# Mutations at the interface between a nanobody and a Motilimonas globin

The target is a globin from Motilimonas, and the sequence used may be one domain of the protein. The site is largely helical, mixing hydrophobic side chains with acidic ones, and includes a short loop. The binder is a 118-residue nanobody (VHH), numbered sequentially along its chain, as is the target. All structures and outcomes described here are computational predictions, not measurements.

Target sequence: MMKNFDQIFNDSYERIIYRGDQGDAFFSLFYELFIASSPAVAEMFREIDLSKQKLMLQRSLYLAMDFASTRIETEAIKKYADVHGPSQLDVPANMYVLWLEALIKAVKSHDPRFNADIELAWKLVLSPLILYMSAHSS

Starting nanobody: EVQLVESGGGLVQPGGSLRLSCAASDYSVSDYFNGWYRQAPGKGREFVAAISSGGSTFYADSVKGRFTISRDNSKNTVYLQMNSLRAEDTAVYYCAALNSKGKPKLYWGQGTQVTVSS

Predicted starting complex, target first:
Amino acid sequence: MMKNFDQIFNDSYERIIYRGDQGDAFFSLFYELFIASSPAVAEMFREIDLSKQKLMLQRSLYLAMDFASTRIETEAIKKYADVHGPSQLDVPANMYVLWLEALIKAVKSHDPRFNADIELAWKLVLSPLILYMSAHSS
Amino acid sequence: EVQLVESGGGLVQPGGSLRLSCAASDYSVSDYFNGWYRQAPGKGREFVAAISSGGSTFYADSVKGRFTISRDNSKNTVYLQMNSLRAEDTAVYYCAALNSKGKPKLYWGQGTQVTVSS
Repeated sequence: MMKNFDQIFNDSYERIIYRGDQGDAFFSLFYELFIASSPAVAEMFREIDLSKQKLMLQRSLYLAMDFASTRIETEAIKKYADVHGPSQLDVPANMYVLWLEALIKAVKSHDPRFNADIELAWKLVLSPLILYMSAHSS
Repeated sequence: EVQLVESGGGLVQPGGSLRLSCAASDYSVSDYFNGWYRQAPGKGREFVAAISSGGSTFYADSVKGRFTISRDNSKNTVYLQMNSLRAEDTAVYYCAALNSKGKPKLYWGQGTQVTVSS
């Protein structure tokens, strides 16, 4: 993996977050797209206060960046997988695909420089965590 | 109580056009995510088009370039302009609204039938 894609991702993330609202509009759009992507996702979030979930998305992105860089199965990664796994939330593997698709749509909408390289950079940074989570799902 | 009422469905020939309307009550369409979904016989409900609370528009690949979602805040109505209709577009079309502030609530209309047949 070439180092320049990490920089492309970081620059895109900074443009989205430093728009004066600390990314609030971006996170709101992501959850709208994700929840509307299927009835199963909508049901999963029915009782969850989305004002708290925006912080969880930001933490999930930092976790993904760290895992893409280190490829180390840390306790943070294990806990993240346990919460989403069969013993707790039981998130099915196909929801991580919907999650990534919603996120890319939100990036496209909020990054004024969005292009194919930026789309690829986001996918490359996020794919290791998504593959890990899918392997630990039912 | 949020209510969504679809209208504008009907029978149309291939290549024709229809404009669906979704009249909303008890919320402002400008404050919600608004979407159109469709369900053909024997199939699951699928996404067609959406307009986010922030005004961004999204389309399924199968309708991109042919369908246009819009909203008119003064009439509190969301529209789906459907052009170049094909037999594969035959379905019941549902509008939906999502309140994503706090705990999300997804609201559905009753549906309107669109039939594309020669």

On the target, helical L29, L33, I35, A36, F45 and L50 offer nonpolar surface around the acidic E32. The loop comprises E47, I48 and D49, while K105 and S109 belong to a later helix. The starting nanobody, which serves as the first lead, meets this site through all three complementarity-determining regions (CDRs) and framework Y37. Every mutation is made in the nanobody, on the current lead.

## S53R/P104A/L106M

S53R/P104A/L106M is a predicted gain for binding. In CDR2, S53 hydrogen-bonds to target E32, whereas R53 forms a salt bridge with it, a natural pairing for an exposed carboxylate. In CDR3, A104 gives up the proline's contacts with target I35 and F45, keeps L50 and adds a backbone hydrogen bond to I48. Position 106 stays peripheral, grazing target I35 and A36 instead of A42. Binder F33 also gains contact with target L29. The salt bridge is a plausible source of the gain, although it is not tested alone. This variant becomes the current lead.

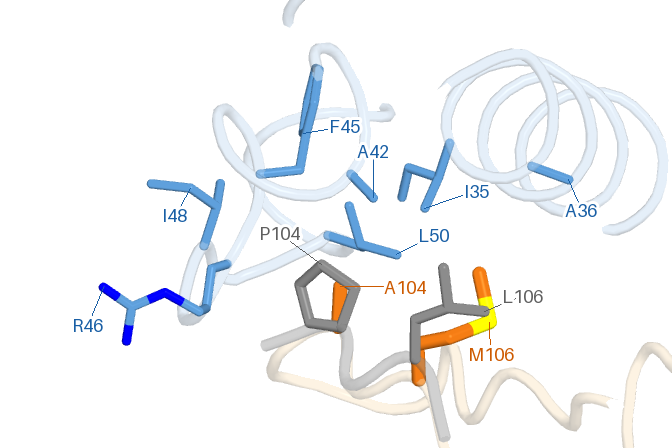
P104A and L106M near target I35, A36, F45, I48 and L50, with old side chains in gray, new ones in orange and target residues in blue. Each close-up shows one of several predicted models, with close polar atoms joined by dashes; the discussion ignores those that don't recur across predictions.

## F58L/A104W

Predicted binding falls sharply after F58L/A104W. In the lead, CDR2 F58 lies against target L29, L33 and K105, and the small A104 sits beside target L50. The variant cannot be placed reliably on the target, so its contacts are unknown. Leucine may cover too little of the surface under the ring, or tryptophan may crowd the CDR3 contact. Neither mutation is kept.

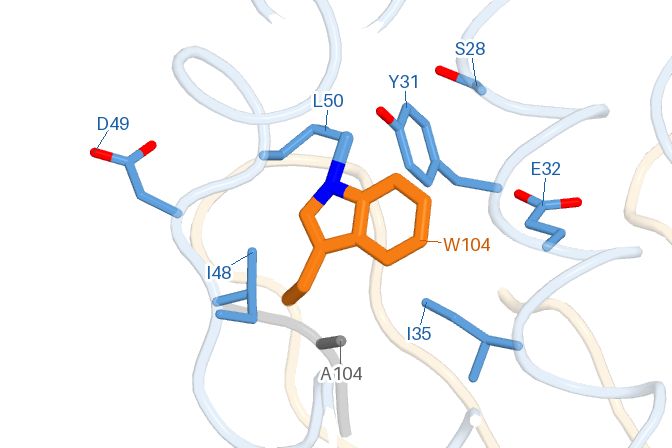
A104W among target E32, I35, I48 and L50.

## S52G/K103I

In the S52G/K103I variant, the binder's modelled hold on the target is weaker. Glycine at CDR2 position 52 removes a marginal contact with target L29. In CDR3, K103 rests against target E47 and I48, while I103 lies against E47 and D49, placing a hydrophobic group between acidic residues that it cannot complement. Binder S56 also loses its hydrogen bond to target S109. The lead is unchanged.

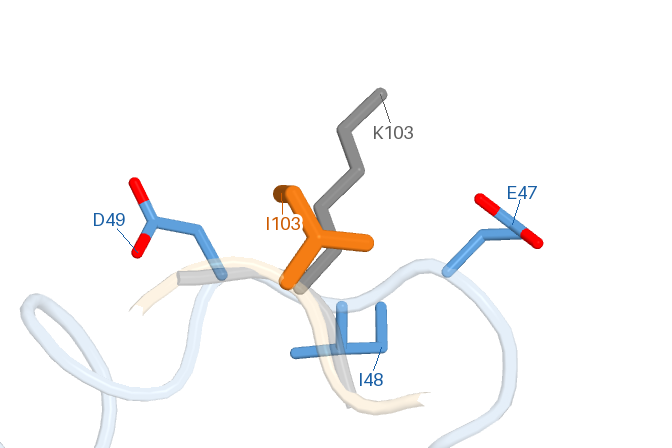
K103I beside target E47, I48 and D49.

## S52A/A104P

The binder bearing S52A/A104P is predicted to outperform the current lead. A52 only brushes target L29, as serine does. Restoring P104 trades the backbone hydrogen bond to target I48 for renewed contact with I35 and F45, alongside L50. The proline ring probably suits this hydrophobic cluster and may stiffen CDR3, which suggests that the first variant improves in spite of P104A. Both mutations are carried forward, and in this new lead K103 forms a salt bridge with target E47.

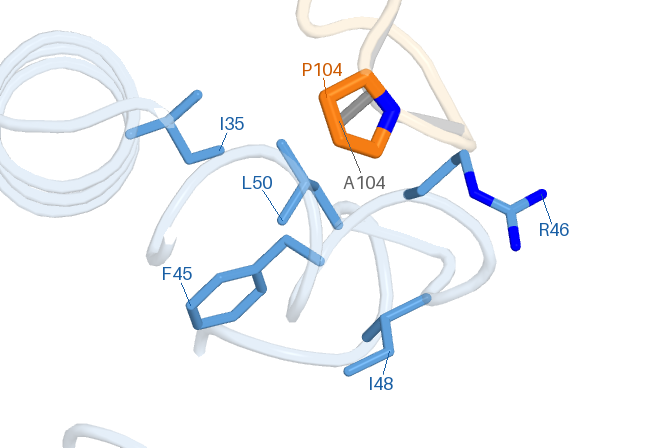
A104P with target I35, F45, I48 and L50.

## L98V/P104I

L98V/P104I is a large computed loss for binding. CDR3 L98 lies against target E32 and I35, but the shorter valine scarcely reaches E32 and leaves I35. I104 retains target I35 and L50 and makes backbone hydrogen bonds with E47 and I48, yet loses F45. The salt bridge from binder K103 to target E47 also disappears. The added backbone bonds apparently do not compensate for these losses, and the variant is dropped.

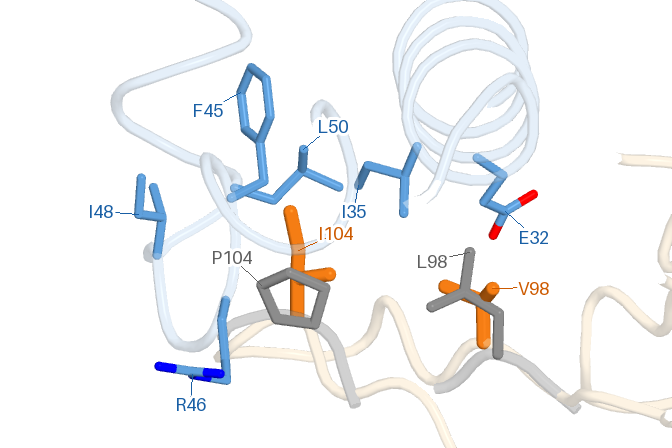
P104I and L98V near target E32, I35, F45 and L50.

## R53H/G102D

After R53H/G102D, binding is expected to be much reduced. Histidine, shorter than arginine and mostly neutral, loses the salt bridge to target E32 and finds no stable partner. CDR3 D102 keeps the glycine's backbone hydrogen bond to target L50 but introduces a negative charge near D49. Both mutations make the binder less positive against an acidic site, which may explain the result. The lead stands.

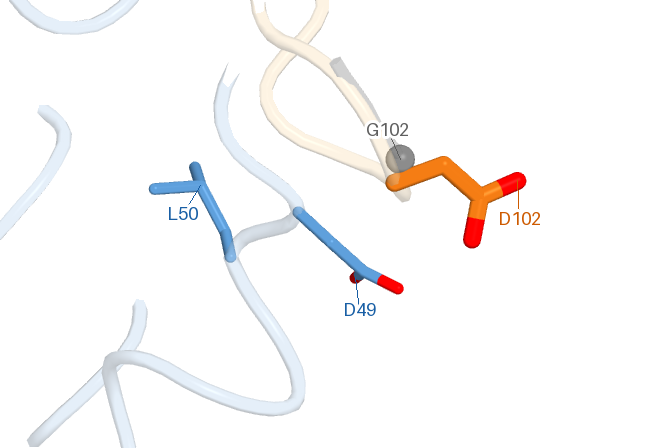
G102D beside target D49 and L50.

## L98W/G102D

With L98W/G102D, the predicted hold on the target is far weaker, and no dependable binding geometry emerges. Tryptophan may be too bulky for the space that L98 occupies against target E32 and I35. Aspartate again replaces the glycine whose backbone pairs with target L50, so the loss cannot be assigned to either position. Neither mutation is retained.

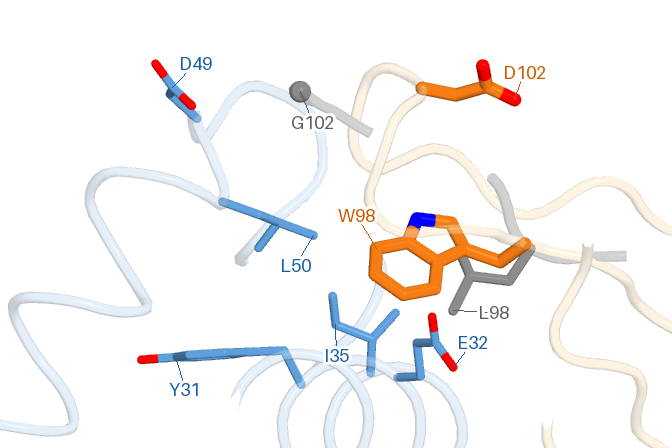
L98W and G102D near target E32, I35, D49 and L50.

## R53T/S56N/G102F

The R53T/S56N/G102F binder falls far short of the current lead in the predictions. T53 still hydrogen-bonds to target E32 but cannot form a salt bridge. CDR2 N56 loses the serine's hydrogen bond to target S109 and only skims L29 and S109. F102 loses the backbone bond to target L50 and makes glancing contact with I48, D49 and L50. Packing also lapses between binder F33 and target L33, binder Y37 and target A36, and binder S100 and target E32, suggesting that the whole interface loosens. The variant is set aside.

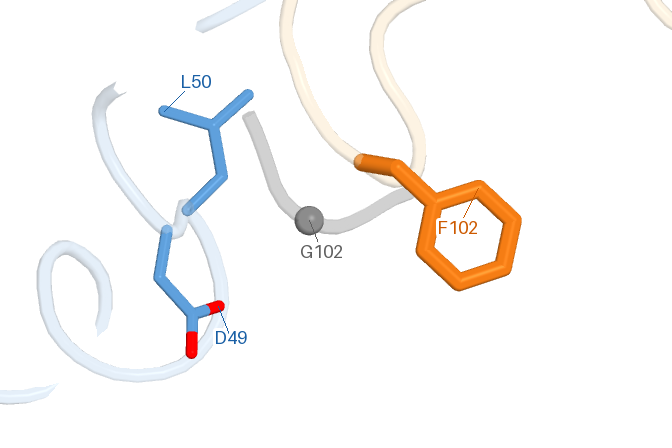
G102F next to target D49 and L50.

## F33K/F58M/S100N

F33K/F58M/S100N is a major predicted loss for binding, with no reliable placement of the nanobody. In the lead, CDR1 F33 covers target L29, E32, L33 and A36. Lysine could in principle pair with E32 but would bring charge onto a mostly nonpolar patch. Methionine removes the flat ring at position 58, and asparagine alters the geometry available for the hydrogen bond that CDR3 S100 makes with target E32. Any of these could contribute, and none is kept.

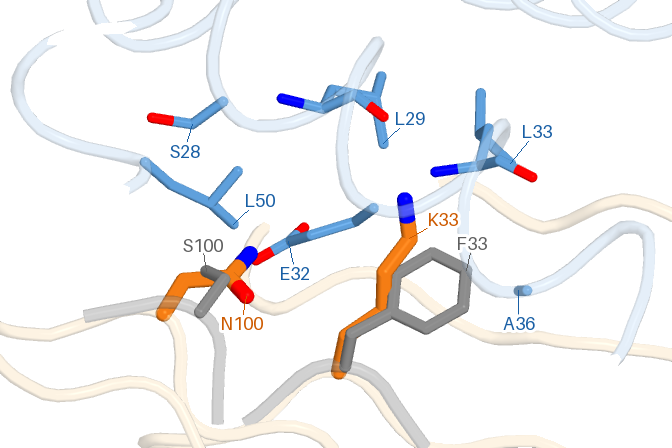
F33K and S100N near target L29, E32, L33 and A36, with the variant laid onto the earlier design's pose.

## F58I/S100Y

Modelled binding drops steeply after F58I/S100Y, and the arrangement of the complex is uncertain. Branched isoleucine may not reproduce the broad contact of F58 with target L29, L33 and K105. Tyrosine keeps a hydroxyl at position 100 but holds it much farther from the backbone, probably too far for the serine's bond to target E32. The lead remains as it is.

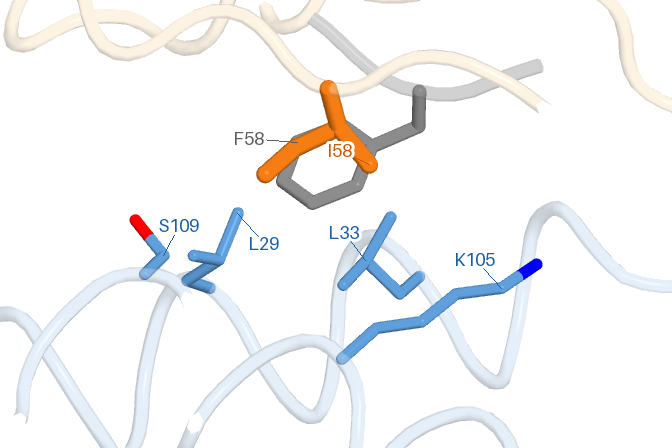
F58I with target L29, L33, K105 and S109.

## F33Y/R53F

In the F33Y/R53F variant, the computed hold on the target is much weaker, again without a trustworthy bound structure. Y33 adds a hydroxyl to a ring that sits close against target L29, E32, L33 and A36, where there may be little room. F53 cannot form the salt bridge to target E32. That loss might be sufficient by itself, so tolerance for tyrosine at position 33 remains unresolved. Both mutations are discarded.

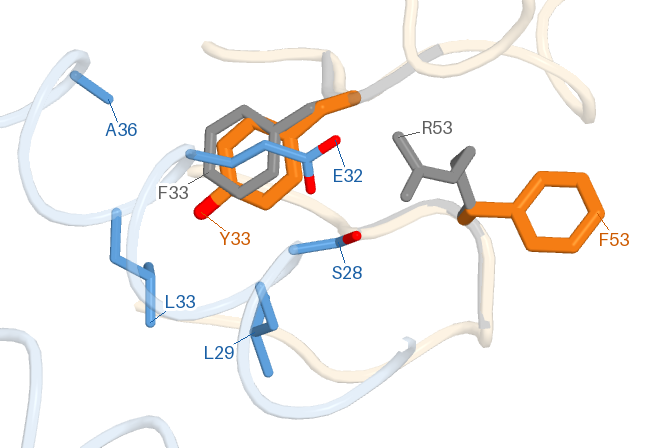
F33Y and R53F near target L29, E32, L33 and A36, with the variant laid onto the earlier design's pose.

## K103R/P104Y

The binder bearing K103R/P104Y is predicted to perform far below the current lead. R103 conserves the charge but replaces the salt bridge to target E47 with a hydrogen bond to that residue's backbone. Y104 keeps the proline's partners, target I35, F45 and L50, and adds R46, while framework F47 of the binder reaches target A36. The contacts do not readily explain so large a loss, although the missing salt bridge and a less constrained CDR3 are candidates. The variant is not adopted.

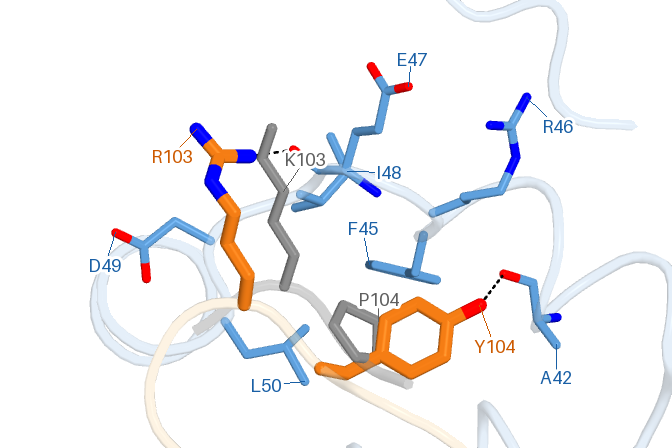
P104Y and K103R near target F45, R46, E47 and L50.

## F58V/K103H

F58V/K103H is a large loss for modelled binding and leaves the nanobody's position unresolved. Valine is probably too short to span target L29, L33 and K105 as F58 does. Histidine lacks the reach and dependable charge with which K103 pairs with target E47. The two effects cannot be separated, and the lead is retained.

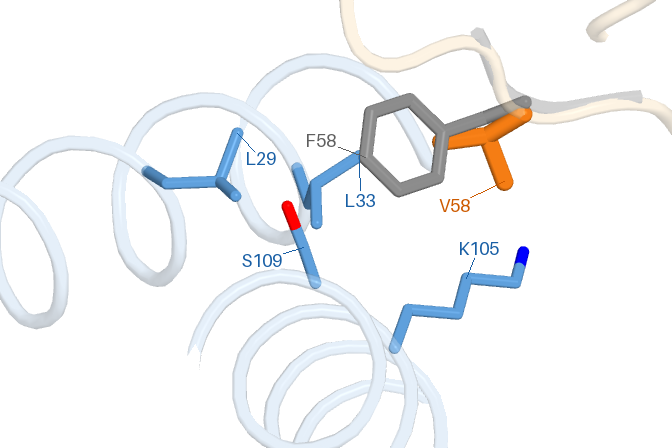
F58V with target L29, L33 and K105, with the variant laid onto the earlier design's pose.

## S56Y/K103L

Binding is predicted to decrease after S56Y/K103L. Y56 takes the place of the serine's hydrogen bond to target S109 with one to the S109 backbone, and rests against S109 and H110. L103 lies along target E47, I48 and D49 but forms no salt bridge. As with isoleucine, a hydrophobic residue seems a poor match for this acidic loop, although the tyrosine's own effect is unknown. Neither mutation goes forward.

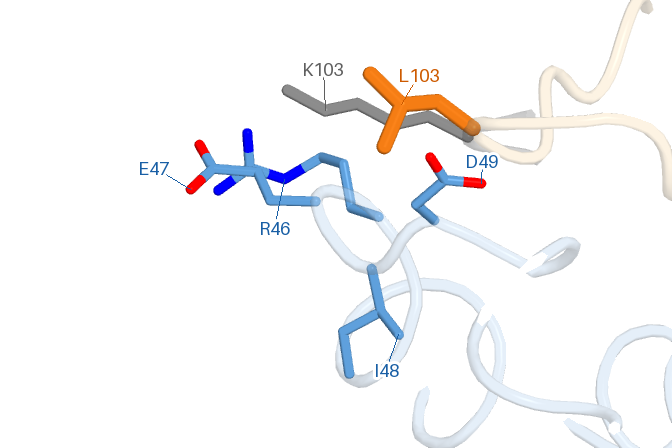
K103L beside target E47, I48 and D49.

## F33K/G102F

With F33K/G102F, the expected hold on the target is far weaker, and no convincing complex is obtained. Lysine again replaces the hydrophobic cover over target L29, L33 and A36. Phenylalanine adds bulk where the G102 backbone bonds to target L50. Both mutations also occur in earlier variants with large predicted losses, but neither appears alone. The lead does not change.

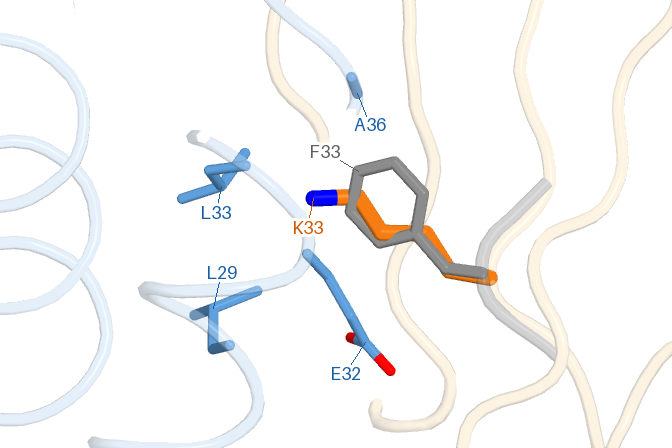
F33K near target L29, E32, L33 and A36, with the variant laid onto the earlier design's pose.

## F33L/F58Y

The F33L/F58Y binder surpasses the current lead in predicted binding. Leucine at binder position 33 keeps contact with target E32 and A36 but relinquishes target L29 and L33. Y58 stays against target L33 and K105 and also leaves L29. Binder S56 loses its hydrogen bond to target S109, and S100 no longer packs against target E32, though it keeps its hydrogen bond. These reduced contacts do not account for the gain. Chemically, the pair preserves a nonpolar side chain at 33 and an aromatic ring at 58, which may be why it is accommodated. This variant becomes the current lead.

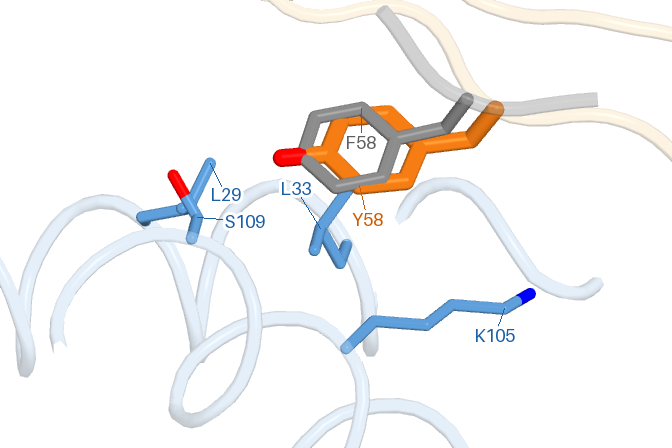
F58Y with target L29, L33, K105 and S109.

## N99D/S100T

N99D/S100T is predicted to be roughly binding-neutral. CDR3 position 99 makes no persistent target contact as either asparagine or aspartate. T100 exchanges the serine's hydrogen bond to target E32 for packing against E32 and L50, and binder L98 gains contact with target A36. The added packing may offset the lost bond. The lead is kept.

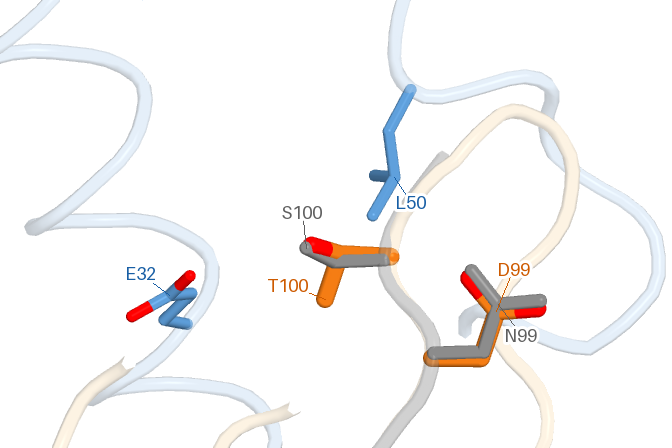
S100T and N99D, with target E32 and L50.

## Final design

The best design is the F33L/F58Y variant, which differs from the starting nanobody by F33L/S52A/S53R/F58Y/L106M. Its predicted binding is far better than that of the start, and its interface is modelled with confidence.

Final nanobody: EVQLVESGGGLVQPGGSLRLSCAASDYSVSDYLNGWYRQAPGKGREFVAAIARGGSTYYADSVKGRFTISRDNSKNTVYLQMNSLRAEDTAVYYCAALNSKGKPKMYWGQGTQVTVSS

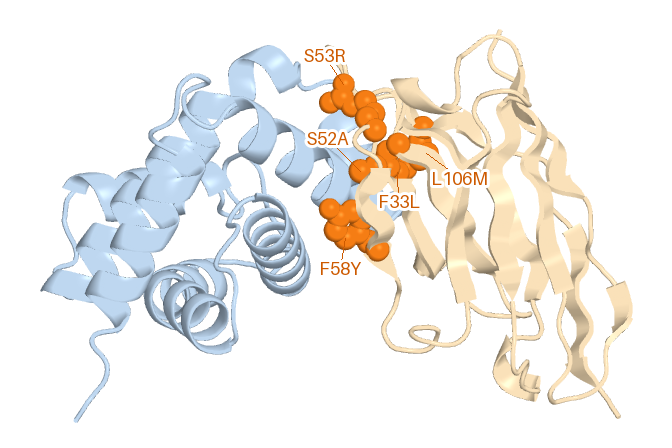
The whole final complex, with the target in pale blue, the binder in pale orange and side chains that differ from the start as orange spheres.

## What the predictions favor at this site

Because every variant combines mutations, preferences at single positions are inferences. The predictions favor positive charge facing the target's acids, with binder R53 paired to target E32 and binder K103 to target E47. Every variant that replaces R53 or K103 fares worse, including the one with arginine at 103.

Closely fitted packing supports these salt bridges. Binder P104 suits the cluster of target I35, F45 and L50, and binder L98 fits against target E32 and I35. Position 33 favors nonpolar leucine or phenylalanine over target E32 and A36, and position 58 favors an aromatic ring against target L33 and K105, with leucine and tyrosine the best pairing seen. Glycine is preferred at 102, where the backbone bonds to target L50, and a small serine or threonine fits at 100 beside target E32. In the framework, binder Y37 hydrogen-bonds to the backbone of target A36 and W108 rests against target P39, though neither is varied.

The predictions argue against lysine at binder position 33, non-aromatic residues at 58, aspartate or phenylalanine at 102, and large aromatic residues at 98, 100 or 104. Additional contacts alone are a poor guide, since the computed gains appear to depend more on matching charge and shape.